Engineer: A phenylalanine on a strand, followed by two acidic residues, marks this site on a DUF2188 domain-containing protein from Psychrobacter.

The target is: MNTKLSGNDLTLAMLERGDEQVWCAVSHKSAEHAMETIINVSSDFIMHIVAFEDGHFLCKEGGRWKYAIPIKKAELTQEEVGL

The starting antibody Fv, our first template, is: VH: QVQLQQSGADLVRPGASVKLSCTASGFTITNNQMHWVKQRPEQGLEWIGRIFLLLGTTKYAPKFQDKATLTADTSSNTAYLQLSSLTSEDTAVYYCGRGIMFESWGQGTTLTVSS VL: DIVMTQSQKLMSTSVGDRVSITCKASQIIDRRLAWYQQKPGQSPKPLIYLASNRYTGVPDRFTGSGSGTDFTLTINNVQSDDLADYFCLQFYYTPRTFGAGTKLELK

A model of the two together, with the target as the first chain:
Amino acid sequence: MNTKLSGNDLTLAMLERGDEQVWCAVSHKSAEHAMETIINVSSDFIMHIVAFEDGHFLCKEGGRWKYAIPIKKAELTQEEVGL
Amino acid sequence: QVQLQQSGADLVRPGASVKLSCTASGFTITNNQMHWVKQRPEQGLEWIGRIFLLLGTTKYAPKFQDKATLTADTSSNTAYLQLSSLTSEDTAVYYCGRGIMFESWGQGTTLTVSS
Amino acid sequence: DIVMTQSQKLMSTSVGDRVSITCKASQIIDRRLAWYQQKPGQSPKPLIYLASNRYTGVPDRFTGSGSGTDFTLTINNVQSDDLADYFCLQFYYTPRTFGAGTKLELK
Repeated sequence: MNTKLSGNDLTLAMLERGDEQVWCAVSHKSAEHAMETIINVSSDFIMHIVAFEDGHFLCKEGGRWKYAIPIKKAELTQEEVGL
Repeated sequence: QVQLQQSGADLVRPGASVKLSCTASGFTITNNQMHWVKQRPEQGLEWIGRIFLLLGTTKYAPKFQDKATLTADTSSNTAYLQLSSLTSEDTAVYYCGRGIMFESWGQGTTLTVSS
Repeated sequence: DIVMTQSQKLMSTSVGDRVSITCKASQIIDRRLAWYQQKPGQSPKPLIYLASNRYTGVPDRFTGSGSGTDFTLTINNVQSDDLADYFCLQFYYTPRTFGAGTKLELK
């Protein structure tokens, strides 16, 4: 039976299906930390993941991360920004 | 459709060099890791190395560091494996592969090194 | 280098049987393991990625399991078309390394 894919494994599966890059929230600490940095910090922790090698995800932007969680773009609504 | 088309079988003499090719269709080699693997009946499958043009890096397994050279030509979407100073130990089937988990394999190229 | 050990080189079975092929890594590789099938004169065919997920078109009688160091490919209800060599691959660390293979044949 197939394992449901999430987090790091979903990033790898998207690359395996043929995606050349995957938008990801990244962290050296944990998947939870990666998702928290989206909410609380600048987009400096959103990277295009292009490979996995030697225990790390490799970014198009340069650098290596232990955790890479796929994200999607969404437009903010008036309600979401509190207007 | 993703396809990796490799060059045909080759018969070469010891001491020579050879350059094997792997032409991709359905994706751009620039944005993908391109791998090479050697297969011999008694030694199984051995990873030679990979080239990743997007990041400008090439990695080799240590035993192939002085035997193999990986290159690519983006205009023809073709990856190359050059093998130098050939011996009978280089007689094998060579595969190219795309991606982290070799989701796509070429058909293989048989190299025979014979006196 | 991470050594991938397939302890059985040859397994004899009958159509309809259940067969389990093992692969052991010399160090922890999490779920960074794939399985391949190879028939004589052909290139390897991908079966399982990330230890337990089937590629499109692979029959559901093929199942992968394991994490860390110990991995198993199970073939339920073996068919004559399943007679082949089976290899594992780790992609956690370079150099990437394959198991030596397990050949499945009929009794």

Analyst: Every structure and binding effect here is computed, not measured. Numbering runs sequentially along each chain. Each step is compared with the template, the best design so far.

Engineer: Evaluate heavy-chain N32Y and F102H: better, worse or equivalent? Asn32 hydrogen-bonds to target Glu20, and Phe102 grazes target Glu16.

Analyst: Predicted equivalent, so the template stays. Tyr32 lies against target Gly18 and Glu20 and bonds to the Gly18 backbone, while His102 makes no lasting contact. Gains and losses may cancel.

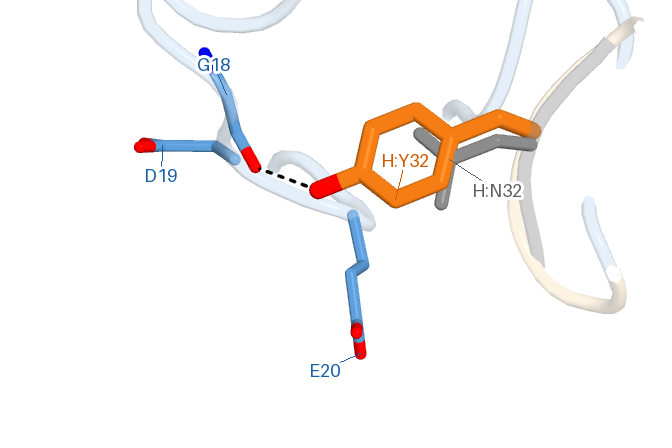
Heavy-chain N32Y near target Gly18 and Glu20, with the old side chain gray, the new orange and the target blue. Only one of the repeated predictions is pictured each time, with dashes for its possible hydrogen bonds; the discussion ignores those that don't recur across predictions.

Engineer: Any benefit from heavy-chain F52L with light-chain R32W? The phenylalanine covers target Val50 and Ala51; the arginine pairs with target Asp9 and touches Leu12 and Phe52.

Analyst: None; it's a predicted liability, with no reliable pose. Losing an aromatic face, a salt bridge or both could be responsible.

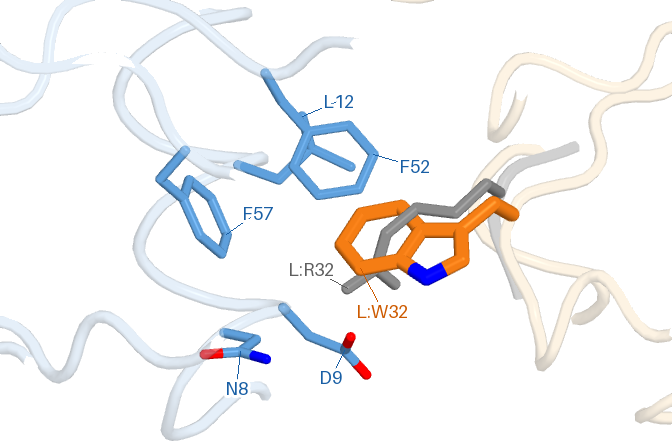
Light-chain R32W near target Asp9, Leu12 and Phe52.

Engineer: What happens with light-chain R32E and L50F? Arg32 has those same partners, and Leu50 rests on target Asp9, Leu12 and Ala13.

Analyst: Predicted binding deteriorates sharply, and the placement is uncertain. Glutamate may repel Asp9, and phenylalanine may crowd the helix.

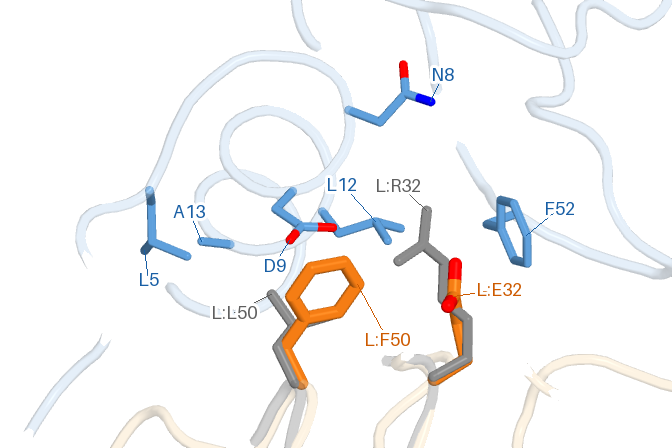
Light-chain R32E and L50F on the template's pose, near target Asp9, Leu12 and Ala13.

Engineer: Is heavy-chain F52Y with light-chain L50K and N53D predicted to bind better or worse? Besides the phenylalanine and leucine contacts described, Asn53 touches target Asn2 and Leu5 and bonds to the Thr3 backbone.

Analyst: Far worse in the prediction, with no trustworthy pose. Adding polarity beside nonpolar patches may be costly, but no single mutation can be blamed.

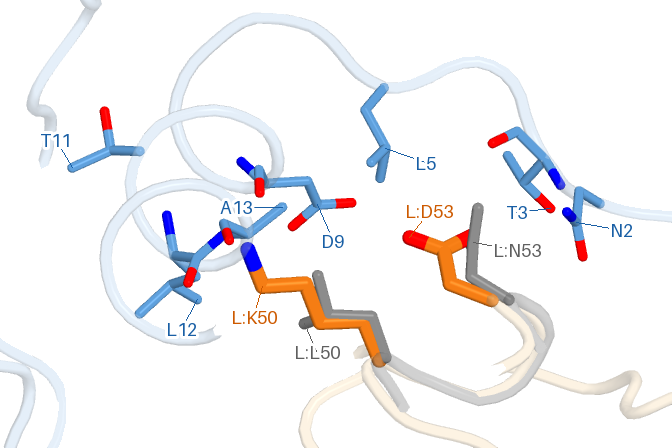
Light-chain L50K and N53D on the template's pose, near target Thr3, Leu5 and Leu12.

Engineer: Are heavy-chain N31L and light-chain S52Y expected to make it less sticky? Asn31 hydrogen-bonds to target Glu20, Ser52 to target Thr3.

Analyst: Yes, it's modelled as less sticky. Both replacements touch the same partners without hydrogen bonds, and heavy-chain Gln33 loses its bond to target Glu53. Those losses may add up.

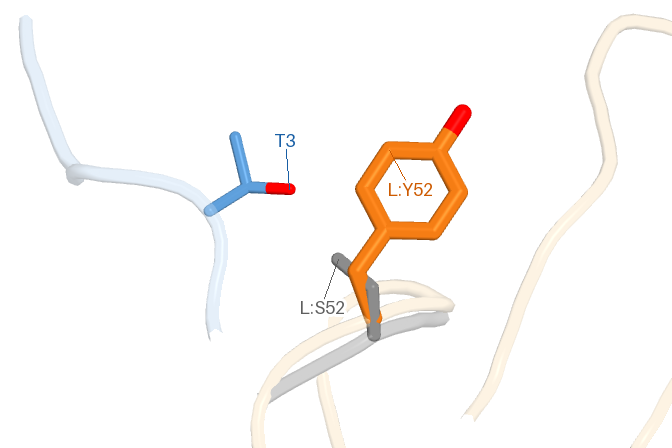
Light-chain S52Y beside target Thr3.

Engineer: Do heavy-chain N31H and light-chain Y92L sacrifice predicted strength? Asn31 bonds to target Glu20; Tyr92 touches target Phe52 and Gly55 and makes backbone bonds with Asp54 and Gly55.

Analyst: No, predicted strength improves, and this becomes the template. His31 rests against Glu20, while Leu92 keeps Phe52 and the backbone bonds. Heavy-chain Ile100 gains target Leu12 and a backbone bond to Glu16, and light-chain Phe91 reaches target Phe52, suggesting a closer central fit.

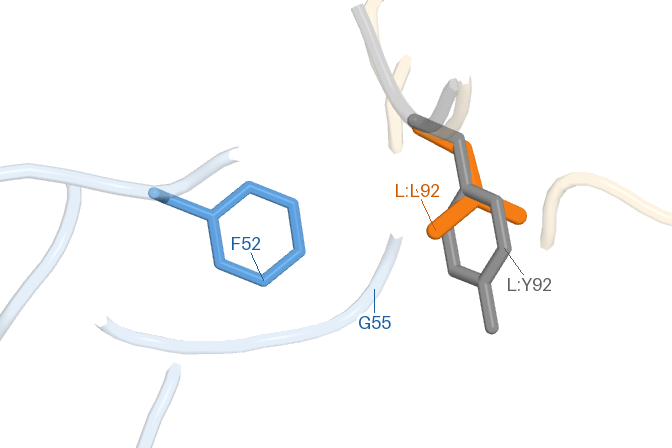
Light-chain Y92L near target Phe52 and Gly55.

Engineer: Evaluate heavy-chain M101K and E103Y. Both old residues touch target Glu16 and bond to it through their backbones; Met101 also meets target Leu12.

Analyst: A much worse predicted binder. Lys101 gains a salt bridge to Glu16 but leaves Leu12, and Tyr103 hardly reaches Glu16. The new charge pair apparently cannot offset the lost packing and backbone bond.

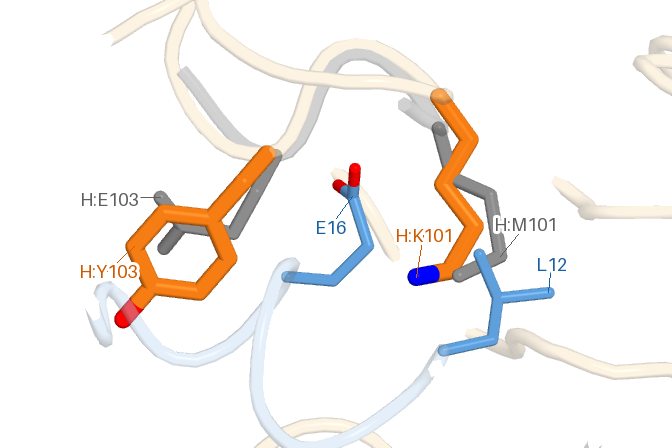
Heavy-chain M101K and E103Y near target Leu12 and Glu16.

Engineer: Any benefit from heavy-chain R50Q and F52Y with light-chain L92F? Arg50 pairs with target Glu53, the phenylalanine covers target Val50 and Ala51, and Leu92 meets target Phe52.

Analyst: None; it's a large predicted liability, without a dependable pose. The removed salt bridge is one suspect, as is F52Y, present in an earlier setback too.

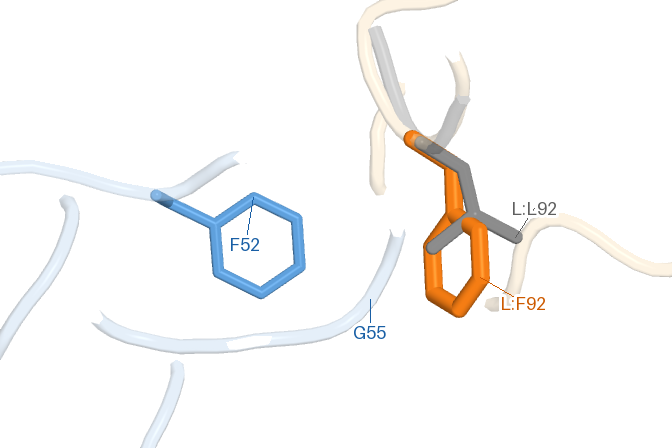
Light-chain L92F near target Phe52 and Gly55.

Engineer: What happens with heavy-chain M101N and light-chain L92M? Met101 contacts target Leu12 and Glu16; Leu92 contacts target Phe52, Asp54 and Gly55.

Analyst: Binding is expected to deteriorate. Met92 preserves leucine's contacts, but Asn101 only brushes Glu16, and heavy-chain Ile100 loses Leu12 and its Glu16 bond. A loosened CDR-H3 loop seems the likelier cause.

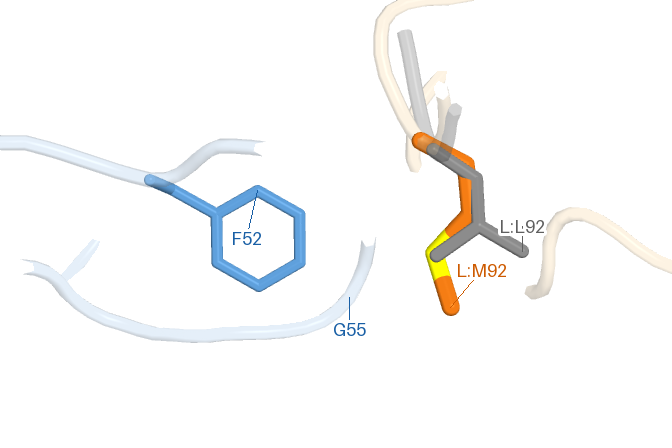
Light-chain L92M near target Phe52 and Gly55.

Engineer: Better or worse with heavy-chain L55I and light-chain R32T? Leu55 touches target Leu58; Arg32 engages target Asp9, Leu12 and Phe52.

Analyst: Worse than the template, computationally. Both replacements make only glancing contact, and Arg32's salt bridge disappears. These beta-branched side chains probably lack the reach.

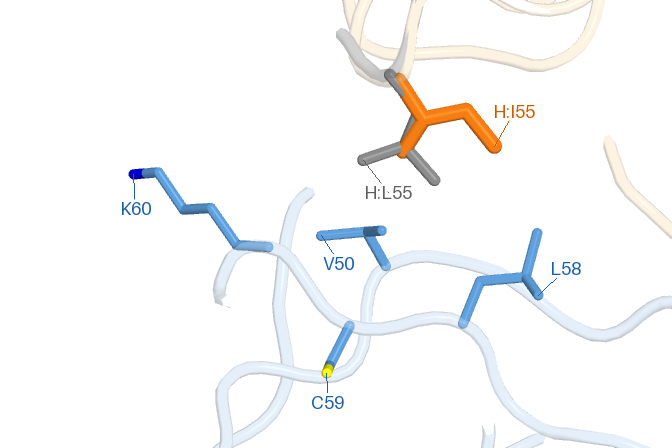
Heavy-chain L55I near target Val50 and Leu58.

Engineer: Is it modelled as less sticky with heavy-chain H31K and light-chain T94K? His31 touches target Glu20; Thr94 touches target Glu53 and hydrogen-bonds to Asp54 through both backbone and side chain.

Analyst: Yes, far less by prediction, and no pose is convincing. Although both lysines start near acids, Lys94 may be too long for threonine's close fit.

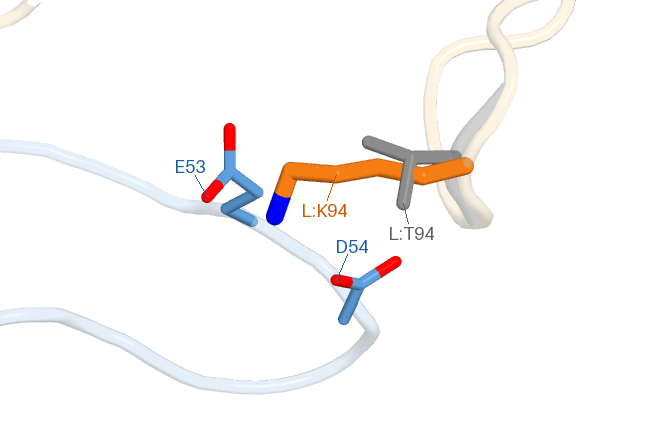
Light-chain T94K on the template's pose, near target Glu53 and Asp54.

Engineer: Do light-chain N53L and L92K sacrifice computed strength? Asn53 bonds to the target Thr3 backbone, and Leu92 sits against target Phe52.

Analyst: Yes, predicted strength falls. Leu53 trades its bond for contact with target Met1 and Leu5. Lys92 keeps the backbone bonds but leaves Phe52, which likely prefers a nonpolar neighbor. Two heavy-chain bonds to target Glu16 also vanish.

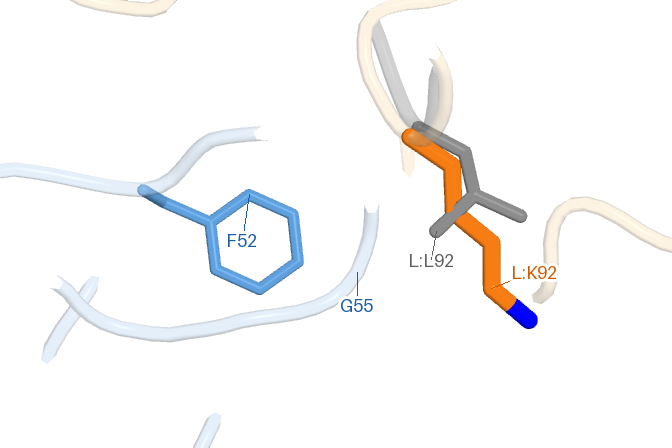
Light-chain L92K near target Phe52 and Gly55.

Engineer: Evaluate heavy-chain N32Y and E103S. Asn32 now has no stable partner, while Glu103 lies against target Glu16, bonding through its backbone.

Analyst: A better predicted binder, and the new template. Tyr32 bonds to the target Gly18 backbone. Ser103 keeps the backbone bond to Glu16 and adds a side-chain one, plausibly also relieving repulsion between acids. The light chain gains target Gln78 and Leu83 while losing contacts with Thr3. N32Y was in a neutral pair earlier, which hints at serine without isolating it.

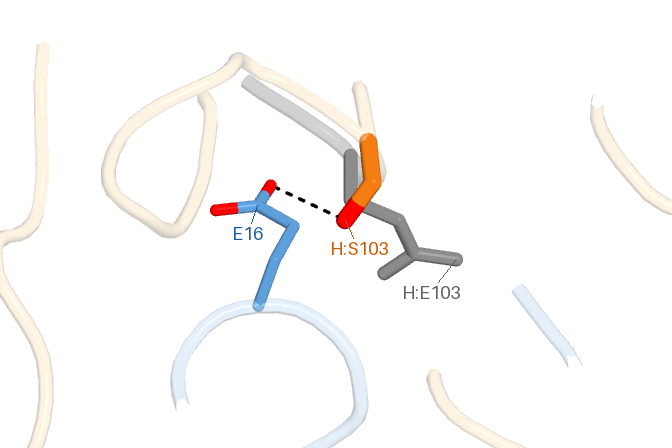
Heavy-chain E103S beside target Glu16.

Engineer: Any benefit from heavy-chain Q33L with light-chain Y49W and Y55R? Gln33 touches target Ala51 and bonds to Glu53; both tyrosines touch target Leu83.

Analyst: Yes, a predicted benefit, so the template takes all three. Leu33 keeps Ala51, Arg55 keeps Leu83, and light-chain Arg96 now pairs with Glu53. Framework residue Trp49 spans target Leu5, Ala13, Gln78 and Leu83. Its broader ring may help, though the credit can't be divided.

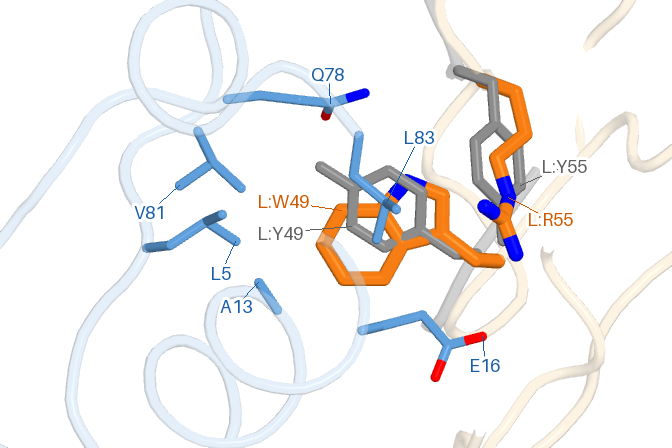
Light-chain Y49W and Y55R near target Leu5, Ala13, Gln78 and Leu83.

Engineer: What happens with light-chain L50V and F91Y? Leu50 rests on target Asp9 and Leu12; Phe91 now just skims target Phe52.

Analyst: Binding is predicted to deteriorate. Val50 keeps only Asp9, Tyr91 still skims Phe52, and light-chain Arg32 slips off that ring. Reduced nonpolar packing may explain it.

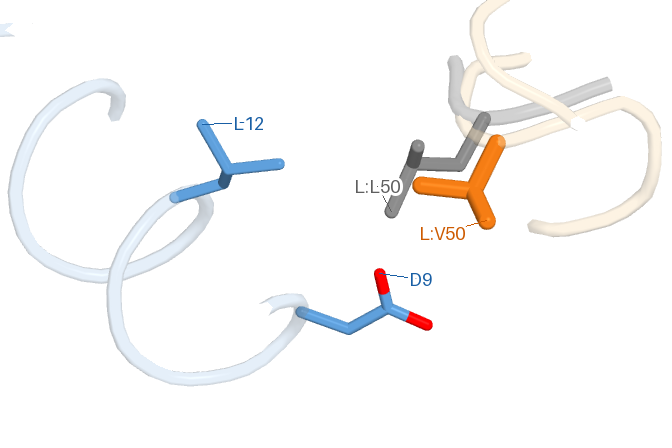
Light-chain L50V near target Asp9 and Leu12.

Engineer: Better or worse with heavy-chain H31S, L55A and R98H? His31 touches target Glu20, Leu55 meets target Leu58, and Arg98 grazes target Glu16, Arg17 and Gly18.

Analyst: Much worse in the model. Ser31 keeps Glu20 and His98 grazes Glu16, but Ala55 loses Leu58 and heavy-chain Leu33 leaves target Ala51. Thinner strand coverage may contribute, though these contacts hardly explain so large a drop.

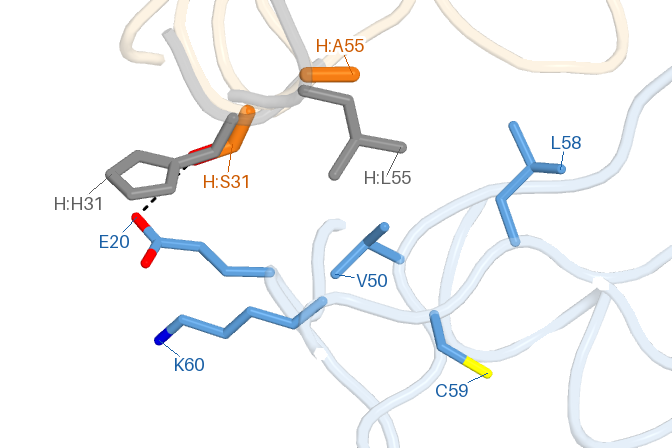
Heavy-chain H31S and L55A near target Glu20, Val50 and Leu58.

Engineer: Is it expected to be less sticky with light-chain L50G and L92F? Leu50 covers target Asp9 and Leu12; Leu92 meets target Phe52.

Analyst: Yes, predicted stickiness drops. Phe92 retains the old contacts and adds packing against target Gly55, but Gly50 holds nothing, and two light-chain contacts with target Gln78 disappear. The missing leucine at 50 is the likelier cause.

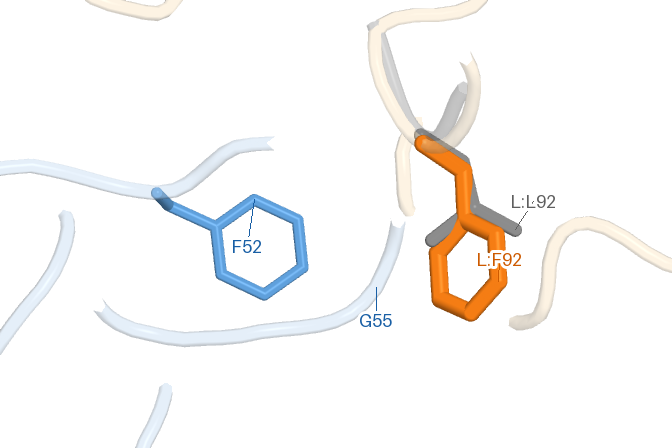
Light-chain L92F near target Phe52 and Gly55.

Engineer: Which design is best overall?

Analyst: The template carrying heavy-chain N31H, N32Y, Q33L and E103S with light-chain Y49W, Y55R and Y92L. It is predicted to bind far better than the start, with a confidently modelled interface.

Its sequence is: VH: QVQLQQSGADLVRPGASVKLSCTASGFTITHYLMHWVKQRPEQGLEWIGRIFLLLGTTKYAPKFQDKATLTADTSSNTAYLQLSSLTSEDTAVYYCGRGIMFSSWGQGTTLTVSS VL: DIVMTQSQKLMSTSVGDRVSITCKASQIIDRRLAWYQQKPGQSPKPLIWLASNRRTGVPDRFTGSGSGTDFTLTINNVQSDDLADYFCLQFLYTPRTFGAGTKLELK

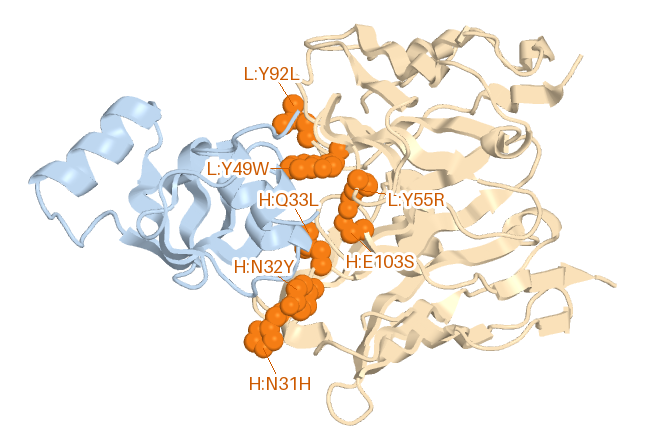
The final complex, target pale blue and binder pale orange, with changed side chains as orange spheres.

Engineer: What does this target want from a binder?

Analyst: The predictions favor nonpolar cover on target Leu12, Val50, Ala51, Phe52 and Leu58, supplied by heavy-chain Leu33, Phe52, Leu54, Leu55 and Ile100 and light-chain Leu50, Leu92 and the long Arg32 side chain. A broad aromatic at light-chain 49 reaches target Leu5, Gln78 and Leu83.

Target Glu16 suits backbone bonds from heavy-chain 100 through 103, with methionine at 101 and a small hydroxyl side chain at 103. Target Glu53 and Asp54 take heavy-chain Arg50 and Lys59 and light-chain Thr94 and Arg96, while target Asp9 takes light-chain Arg31.

Although the mutations come in groups, the predictions argue against shortening the contacting leucines, replacing light-chain Arg32 or heavy-chain Phe52, and adding lysine merely because an acid is nearby.